Interviewer: The target is a DUF3892 domain-containing protein from Kribbella: MSLASQSMVLVTAIRLANGHDDLDGVTTVRWEGNAGPEESSIGDLVVWIARSRGHAYLQWPSGQRGPRLQVANQRTRRSVRSGLTADGSDGLLSLPRF

The starting nanobody, numbered sequentially, is: DVQLVESGGGLVQPGGSLRLSCAASGDFYRDYIMGWYRQAPGKQRELVATILTSGSPIYADSVKGRFTISRDNAKNTVYLQMNSLRPEDTAVYYCNALVRIRVGIFEDYWGQGTLVTVSS

This is the structural model for those sequences.
Amino acid sequence: MSLASQSMVLVTAIRLANGHDDLDGVTTVRWEGNAGPEESSIGDLVVWIARSRGHAYLQWPSGQRGPRLQVANQRTRRSVRSGLTADGSDGLLSLPRF
Amino acid sequence: DVQLVESGGGLVQPGGSLRLSCAASGDFYRDYIMGWYRQAPGKQRELVATILTSGSPIYADSVKGRFTISRDNAKNTVYLQMNSLRPEDTAVYYCNALVRIRVGIFEDYWGQGTLVTVSS
Repeated sequence: MSLASQSMVLVTAIRLANGHDDLDGVTTVRWEGNAGPEESSIGDLVVWIARSRGHAYLQWPSGQRGPRLQVANQRTRRSVRSGLTADGSDGLLSLPRF
Repeated sequence: DVQLVESGGGLVQPGGSLRLSCAASGDFYRDYIMGWYRQAPGKQRELVATILTSGSPIYADSVKGRFTISRDNAKNTVYLQMNSLRPEDTAVYYCNALVRIRVGIFEDYWGQGTLVTVSS
């Protein structure tokens, strides 16, 4: 059921905070688990990836697996990124909204 | 700034129990994920337990079934109940808070640590 019980997930959609259109505005991700779609806060994703060996990948609407999500570390600051797409934006921002 | 104060460490015999507490204080708002980490001599710091915003705990395999993390949101405090302690649980235990400072940006804060020694 929860992110805590998974070793790998496929992220399929994002939620942005009101008034945000950039990566730093992502509040929530939707991901596919064994029992169907689930949602997690971006903070839970930081902890799960960085501290408990969680593996997350984007899954494009086509069904193809995209790049791996990573926790970016700048000194003491943490955020989630997947890397740039061909158009120069982060792949998380190419996912459907919910 | 955030400050974390651990307490509850000490010397205990194998099979014994201890309860660690960590109180968070600071002047920022309360979006944080707290957890316990430990570092034994000669080893890297490792996750012991954390509690996600969903309420779901994550435990290291080595402590599952023996340790329980819990949180009192009114007191901004996280607890670690440690039962069936073993000598290999001997370590300095650190409280961590991962605090949201902007919508998608987080910052780690660490306590000074509390020593747990499990020895006859």

Designer: Every structure and outcome here is a computed prediction, with no laboratory measurement behind it.

Interviewer: How does T53S/R102Y compare with the starting design?

Designer: It is predicted to bind far better, and becomes the current lead. In CDR2, serine keeps threonine's hydrogen bonds to target S41 and D44. In CDR3, R102 sat near the target's positively charged R77, whereas tyrosine packs against target H20 and D24. Relieving that repulsion plausibly helps, though the edits' shares cannot be separated.

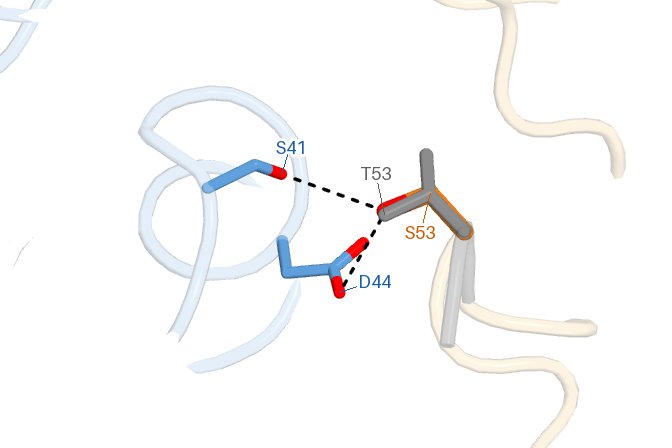
T53S beside target S41 and D44, with the old side chain gray, the new one orange and target residues blue. These views use one predicted model apiece and draw its polar contacts as dashes; the text counts only contacts that most of the models share.

Interviewer: What is your verdict on L98R/G104F?

Designer: Strongly unfavourable: predicted binding drops, with no reliable pose. In CDR3, L98 rests against target G43, V46 and R78, while G104 forms a backbone hydrogen bond with target D24. Arginine could repel R78, and phenylalanine could crowd that backbone pairing.

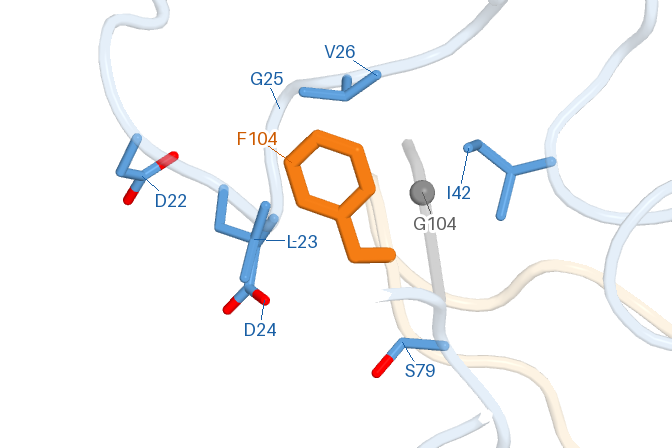
G104F overlaid on the earlier pose, near target D24, G25 and V26.

Interviewer: Does L52V/N96D improve the fit?

Designer: No, modelled binding is much worse, and the placement is uncertain. CDR2's L52 covers target A4, D44 and V47, which the shorter valine may not reach. CDR3's N96 hydrogen-bonds to target R51. Aspartate looks a natural partner for arginine, yet the pair fails, and either edit could be responsible.

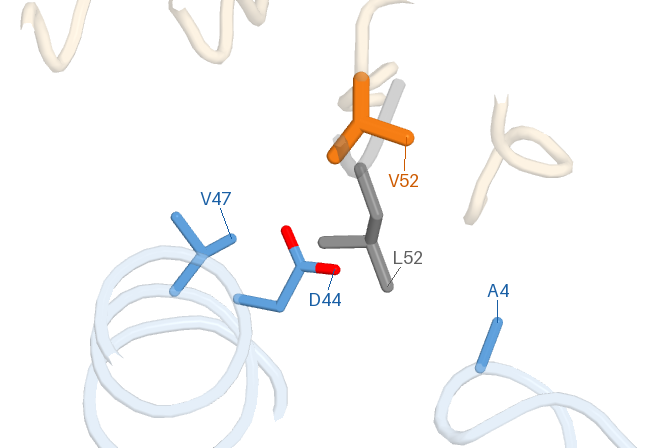
L52V overlaid on the earlier pose, with target A4, D44 and V47.

Interviewer: How does L52Y/G104I measure up to the current lead?

Designer: It falls far short in the prediction, with no convincing complex. Both edits add bulk, where leucine already meets target V47 and where glycine lies against target D24. Crowding at either site is plausible.

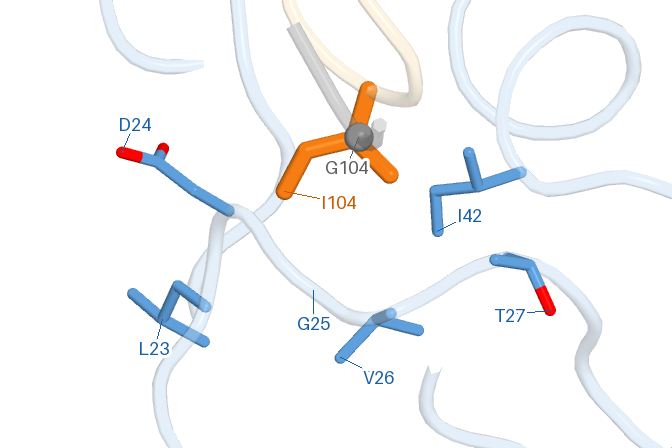
G104I near target D24, G25 and V26.

Interviewer: How would you judge I33V/G104T?

Designer: Very unfavourable for predicted binding, again without a settled pose. CDR1's I33 contacts target G43, D44 and V47, and valine would offer that helix less surface. Threonine adds a branch beside the backbone at 104. Enlarging that glycine is a recurring suspect, but so far always with a second edit.

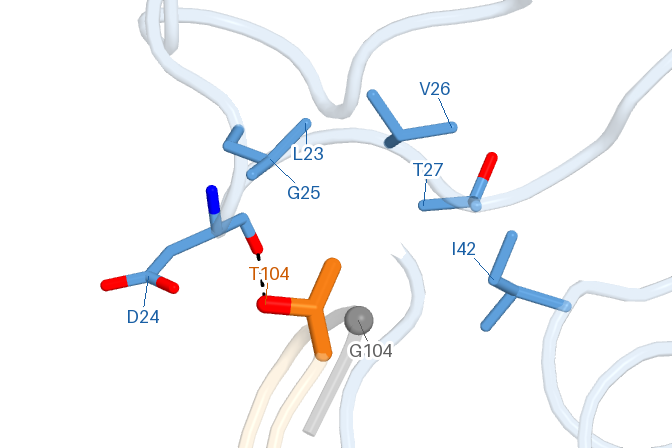
G104T near target D24, G25 and V26.

Interviewer: Does F106W suit the interface better?

Designer: Yes, computed binding improves, and this becomes the current lead. Like phenylalanine, this CDR3 tryptophan lies against target I42 and G43 and keeps a backbone hydrogen bond with target R78. Its broader ring may cover the start of the helix more fully. Binder E107 also gains contact with target R77, while binder Y102 loses target D24.

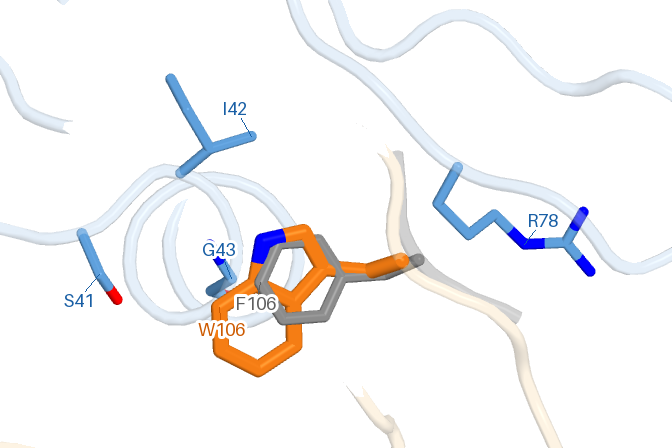
F106W with target S41, I42, G43 and R78.

Interviewer: Where does G104A stand?

Designer: Its predicted affinity closely matches the current lead's, so glycine stays. Alanine preserves the backbone bond to target D24 and adds packing on D24 and V26. Meanwhile binder I105 loses target D24, and binder L47 loses target R51. A methyl group seems to fit, with no net benefit.

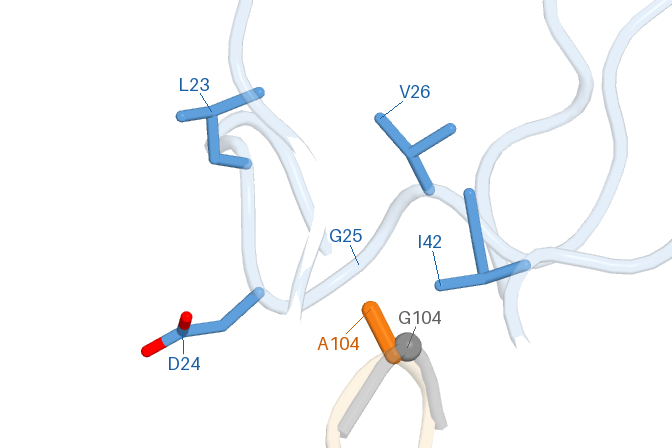
G104A with target D24, G25 and V26.

Interviewer: Your verdict on V103P?

Designer: Favourable: predicted binding rises, and proline joins the current lead. It touches the same target residues as valine, A17, H20 and G25, and binder Y102 regains target D24. Proline restricts the backbone, so it may hold CDR3 in a shape that suits this surface.

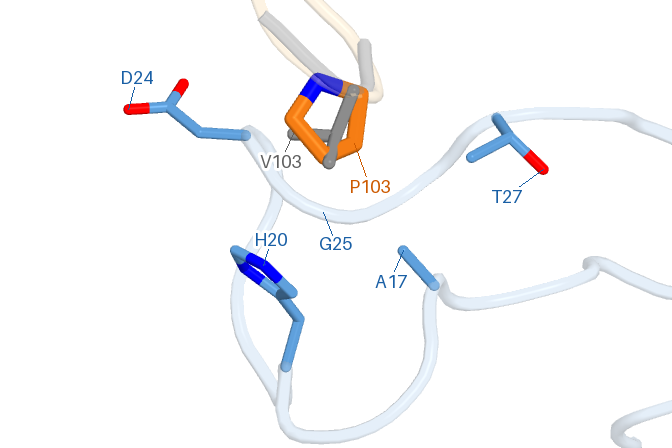
V103P with target A17, H20 and G25.

Interviewer: Does S54K improve complementarity?

Designer: No, modelled binding worsens sharply, leaving no trustworthy pose. This CDR2 serine bonds to target D44 through its backbone. Lysine might seem attractive near an aspartate, and the contacts do not explain why it fares so poorly.

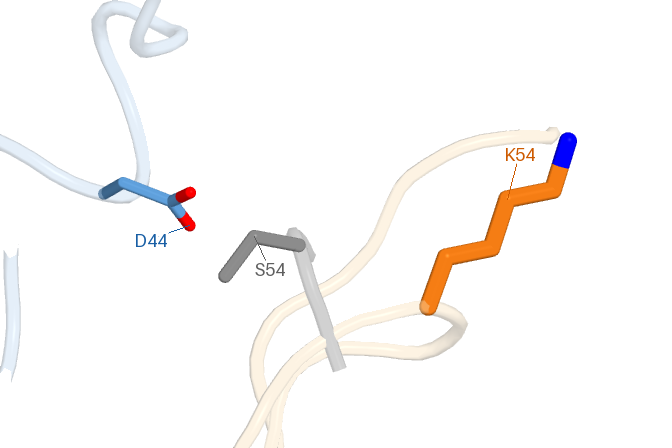
S54K overlaid on the earlier pose, beside target D44.

Interviewer: How does S53H/E107N compare?

Designer: It is predicted to trail the current lead by far, with no dependable placement. Histidine may be too large to reproduce serine's hydrogen bonds to target S41 and D44. In CDR3, E107 hydrogen-bonds to target T76 and lies against R77, and asparagine would be shorter and uncharged there. Either change could matter.

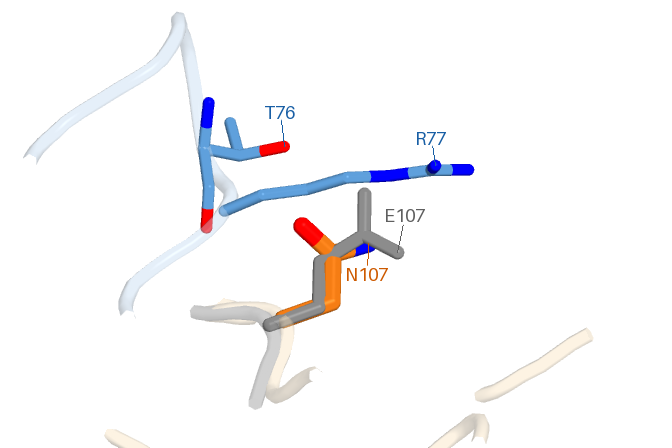
E107N overlaid on the earlier pose, with target T76 and R77.

Interviewer: What do you make of T50R?

Designer: Strongly unfavourable: computed binding falls, and the pose is unresolved. This CDR2 threonine only grazes target V47. Arginine would probably force a long, charged side chain into limited space near the target's own R51.

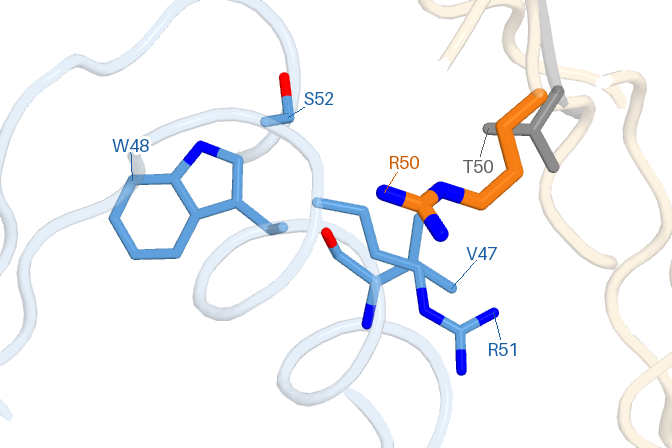
T50R overlaid on the earlier pose, with target V47, W48, R51 and S52.

Interviewer: Does S56D improve the match?

Designer: No, predicted binding is essentially unchanged, so serine stays. It only brushes target S2 and A4 from CDR2, while aspartate hydrogen-bonds to S2 and packs against it. Such a bond near the chain's end may gain little over bonding with water.

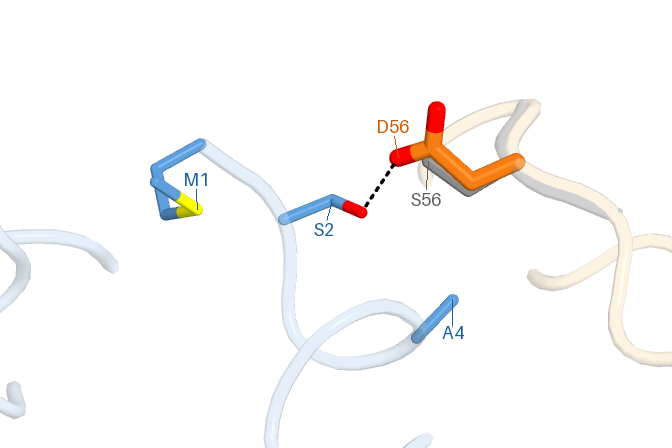
S56D with target M1, S2 and A4.

Interviewer: And how does S56P compare?

Designer: It falls well short in the model, with no clear binding arrangement. Since serine contributes little contact and aspartate is tolerated, the likely trouble is proline's backbone, which lacks an amide hydrogen and could distort CDR2.

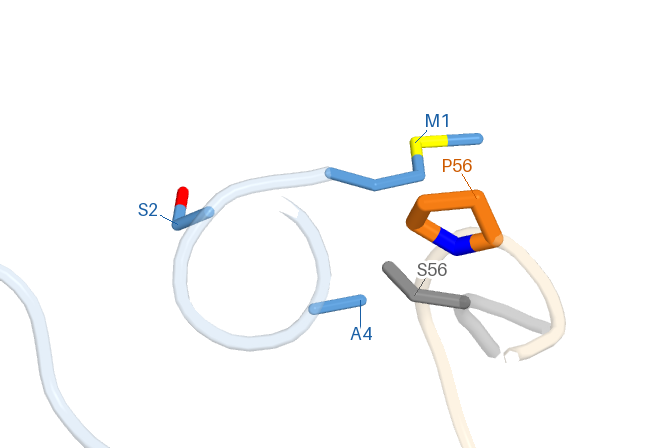
S56P overlaid on the earlier pose, with target M1, S2 and A4.

Interviewer: What verdict does S53N get?

Designer: Very unfavourable for predicted binding, and no credible pose emerges. Serine and threonine both hydrogen-bond to target S41 and D44. Asparagine is polar too, so this site appears to need a short hydroxyl side chain specifically, which would also fit the histidine result.

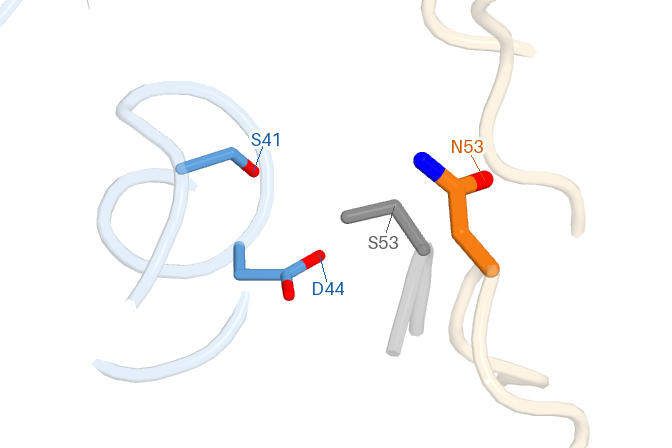
S53N overlaid on the earlier pose, with target S41 and D44.

Interviewer: Does L98P/P103Y give a better fit?

Designer: No, binding is expected to be far weaker, and the complex is poorly defined. Proline at 98 could disturb the backbone and give up leucine's reach to target V46. Tyrosine at 103 replaces a compact, rigid residue against target A17, H20 and G25. Their effects cannot be disentangled.

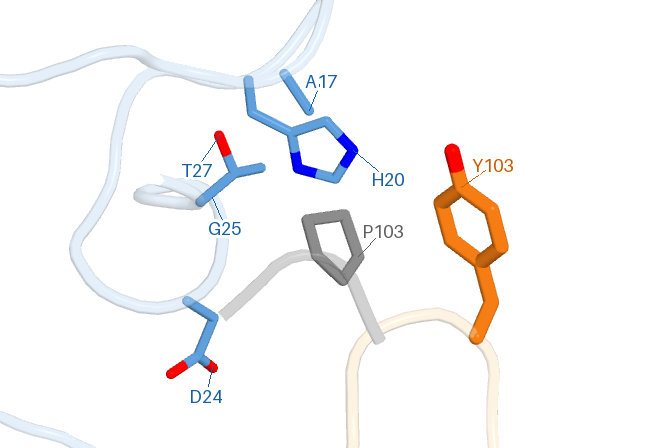
P103Y overlaid on the earlier pose, with target A17, H20 and G25.

Interviewer: How does S54N fare against the current lead?

Designer: About level in predicted affinity, so it is not kept. The backbone bond to target D44 disappears, asparagine just skims target S2, and binder I33 loses target V47. That bond therefore looks dispensable, suggesting that lysine's problem was its length or charge.

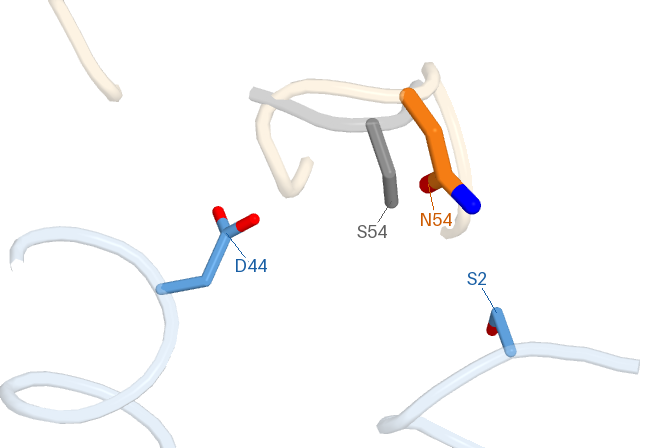
S54N with target S2 and D44.

Interviewer: How do you rate L98Y/I105L?

Designer: Strongly unfavourable: modelled binding goes down. Tyrosine keeps target G43 and V46 but trades R78 for V47. Leucine at 105 keeps target D24 but loses R77. Binder W106 also loses its packing on target I42 and its backbone bond with R78. Together the edits seem to pull CDR3 away from the target's strand.

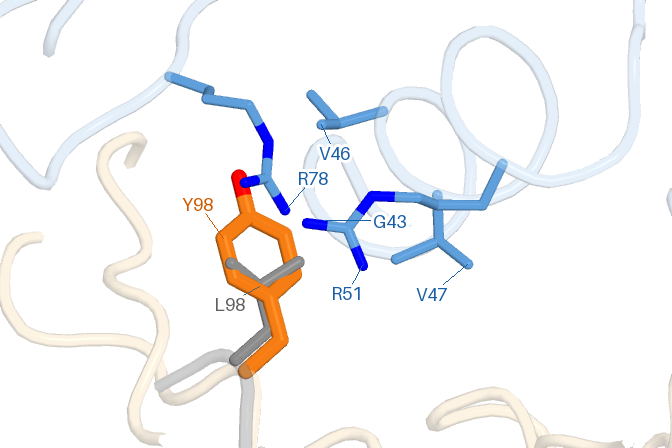
L98Y with target G43, V46, V47 and R78.

Interviewer: Does E107I improve the interface?

Designer: No, predicted binding stays about the same, and glutamate remains. Isoleucine still rests on target R77 but loses T76, and binder I101 loses R77. Glutamate's charge and hydrogen bond appear nonessential, which points toward histidine as the likelier problem in S53H/E107N.

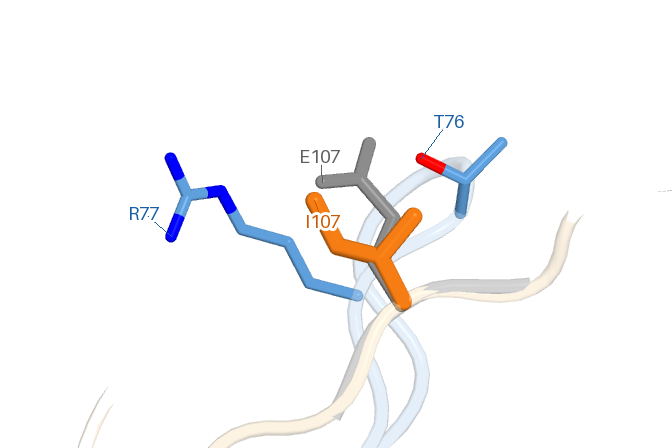
E107I with target T76 and R77.

Interviewer: Which design comes out best overall?

Designer: The one carrying T53S/R102Y/V103P/F106W, with a confidently modelled interface and far better predicted binding than the start: DVQLVESGGGLVQPGGSLRLSCAASGDFYRDYIMGWYRQAPGKQRELVATILSSGSPIYADSVKGRFTISRDNAKNTVYLQMNSLRPEDTAVYYCNALVRIYPGIWEDYWGQGTLVTVSS

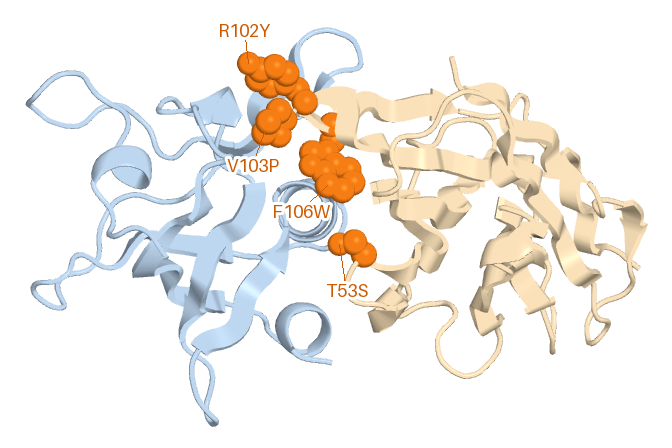
The whole final complex, with the target pale blue, the binder pale orange and side chains that differ from the start as orange spheres.

Interviewer: What does this target want from a binder?

Designer: The predictions favour nonpolar cover for the target helix around G43, V46 and V47, supplied by binder I33, L52 and L98, with tryptophan at 106 over target I42. They favour a short hydroxyl side chain at binder 53, facing target S41 and D44.

In CDR3, the preferred design has tyrosine at 102, proline at 103 and glycine at 104, where alanine also fits. Binder G104, W106 and D108 pair their backbones with target D24, R78 and T76. D108 also forms salt bridges with target R51 and R78, and binder Y37 and N96 hydrogen-bond to R51, though none of these is tested alone.

Binder positions 54, 56 and 107 allow some variation without predicted gain. The predictions argue against arginine at 50, asparagine at 53, lysine at 54 and proline at 56. On the weaker evidence of paired edits, they also discourage positive charge at 102, anything larger than alanine at 104, and replacing the leucines at 52 and 98.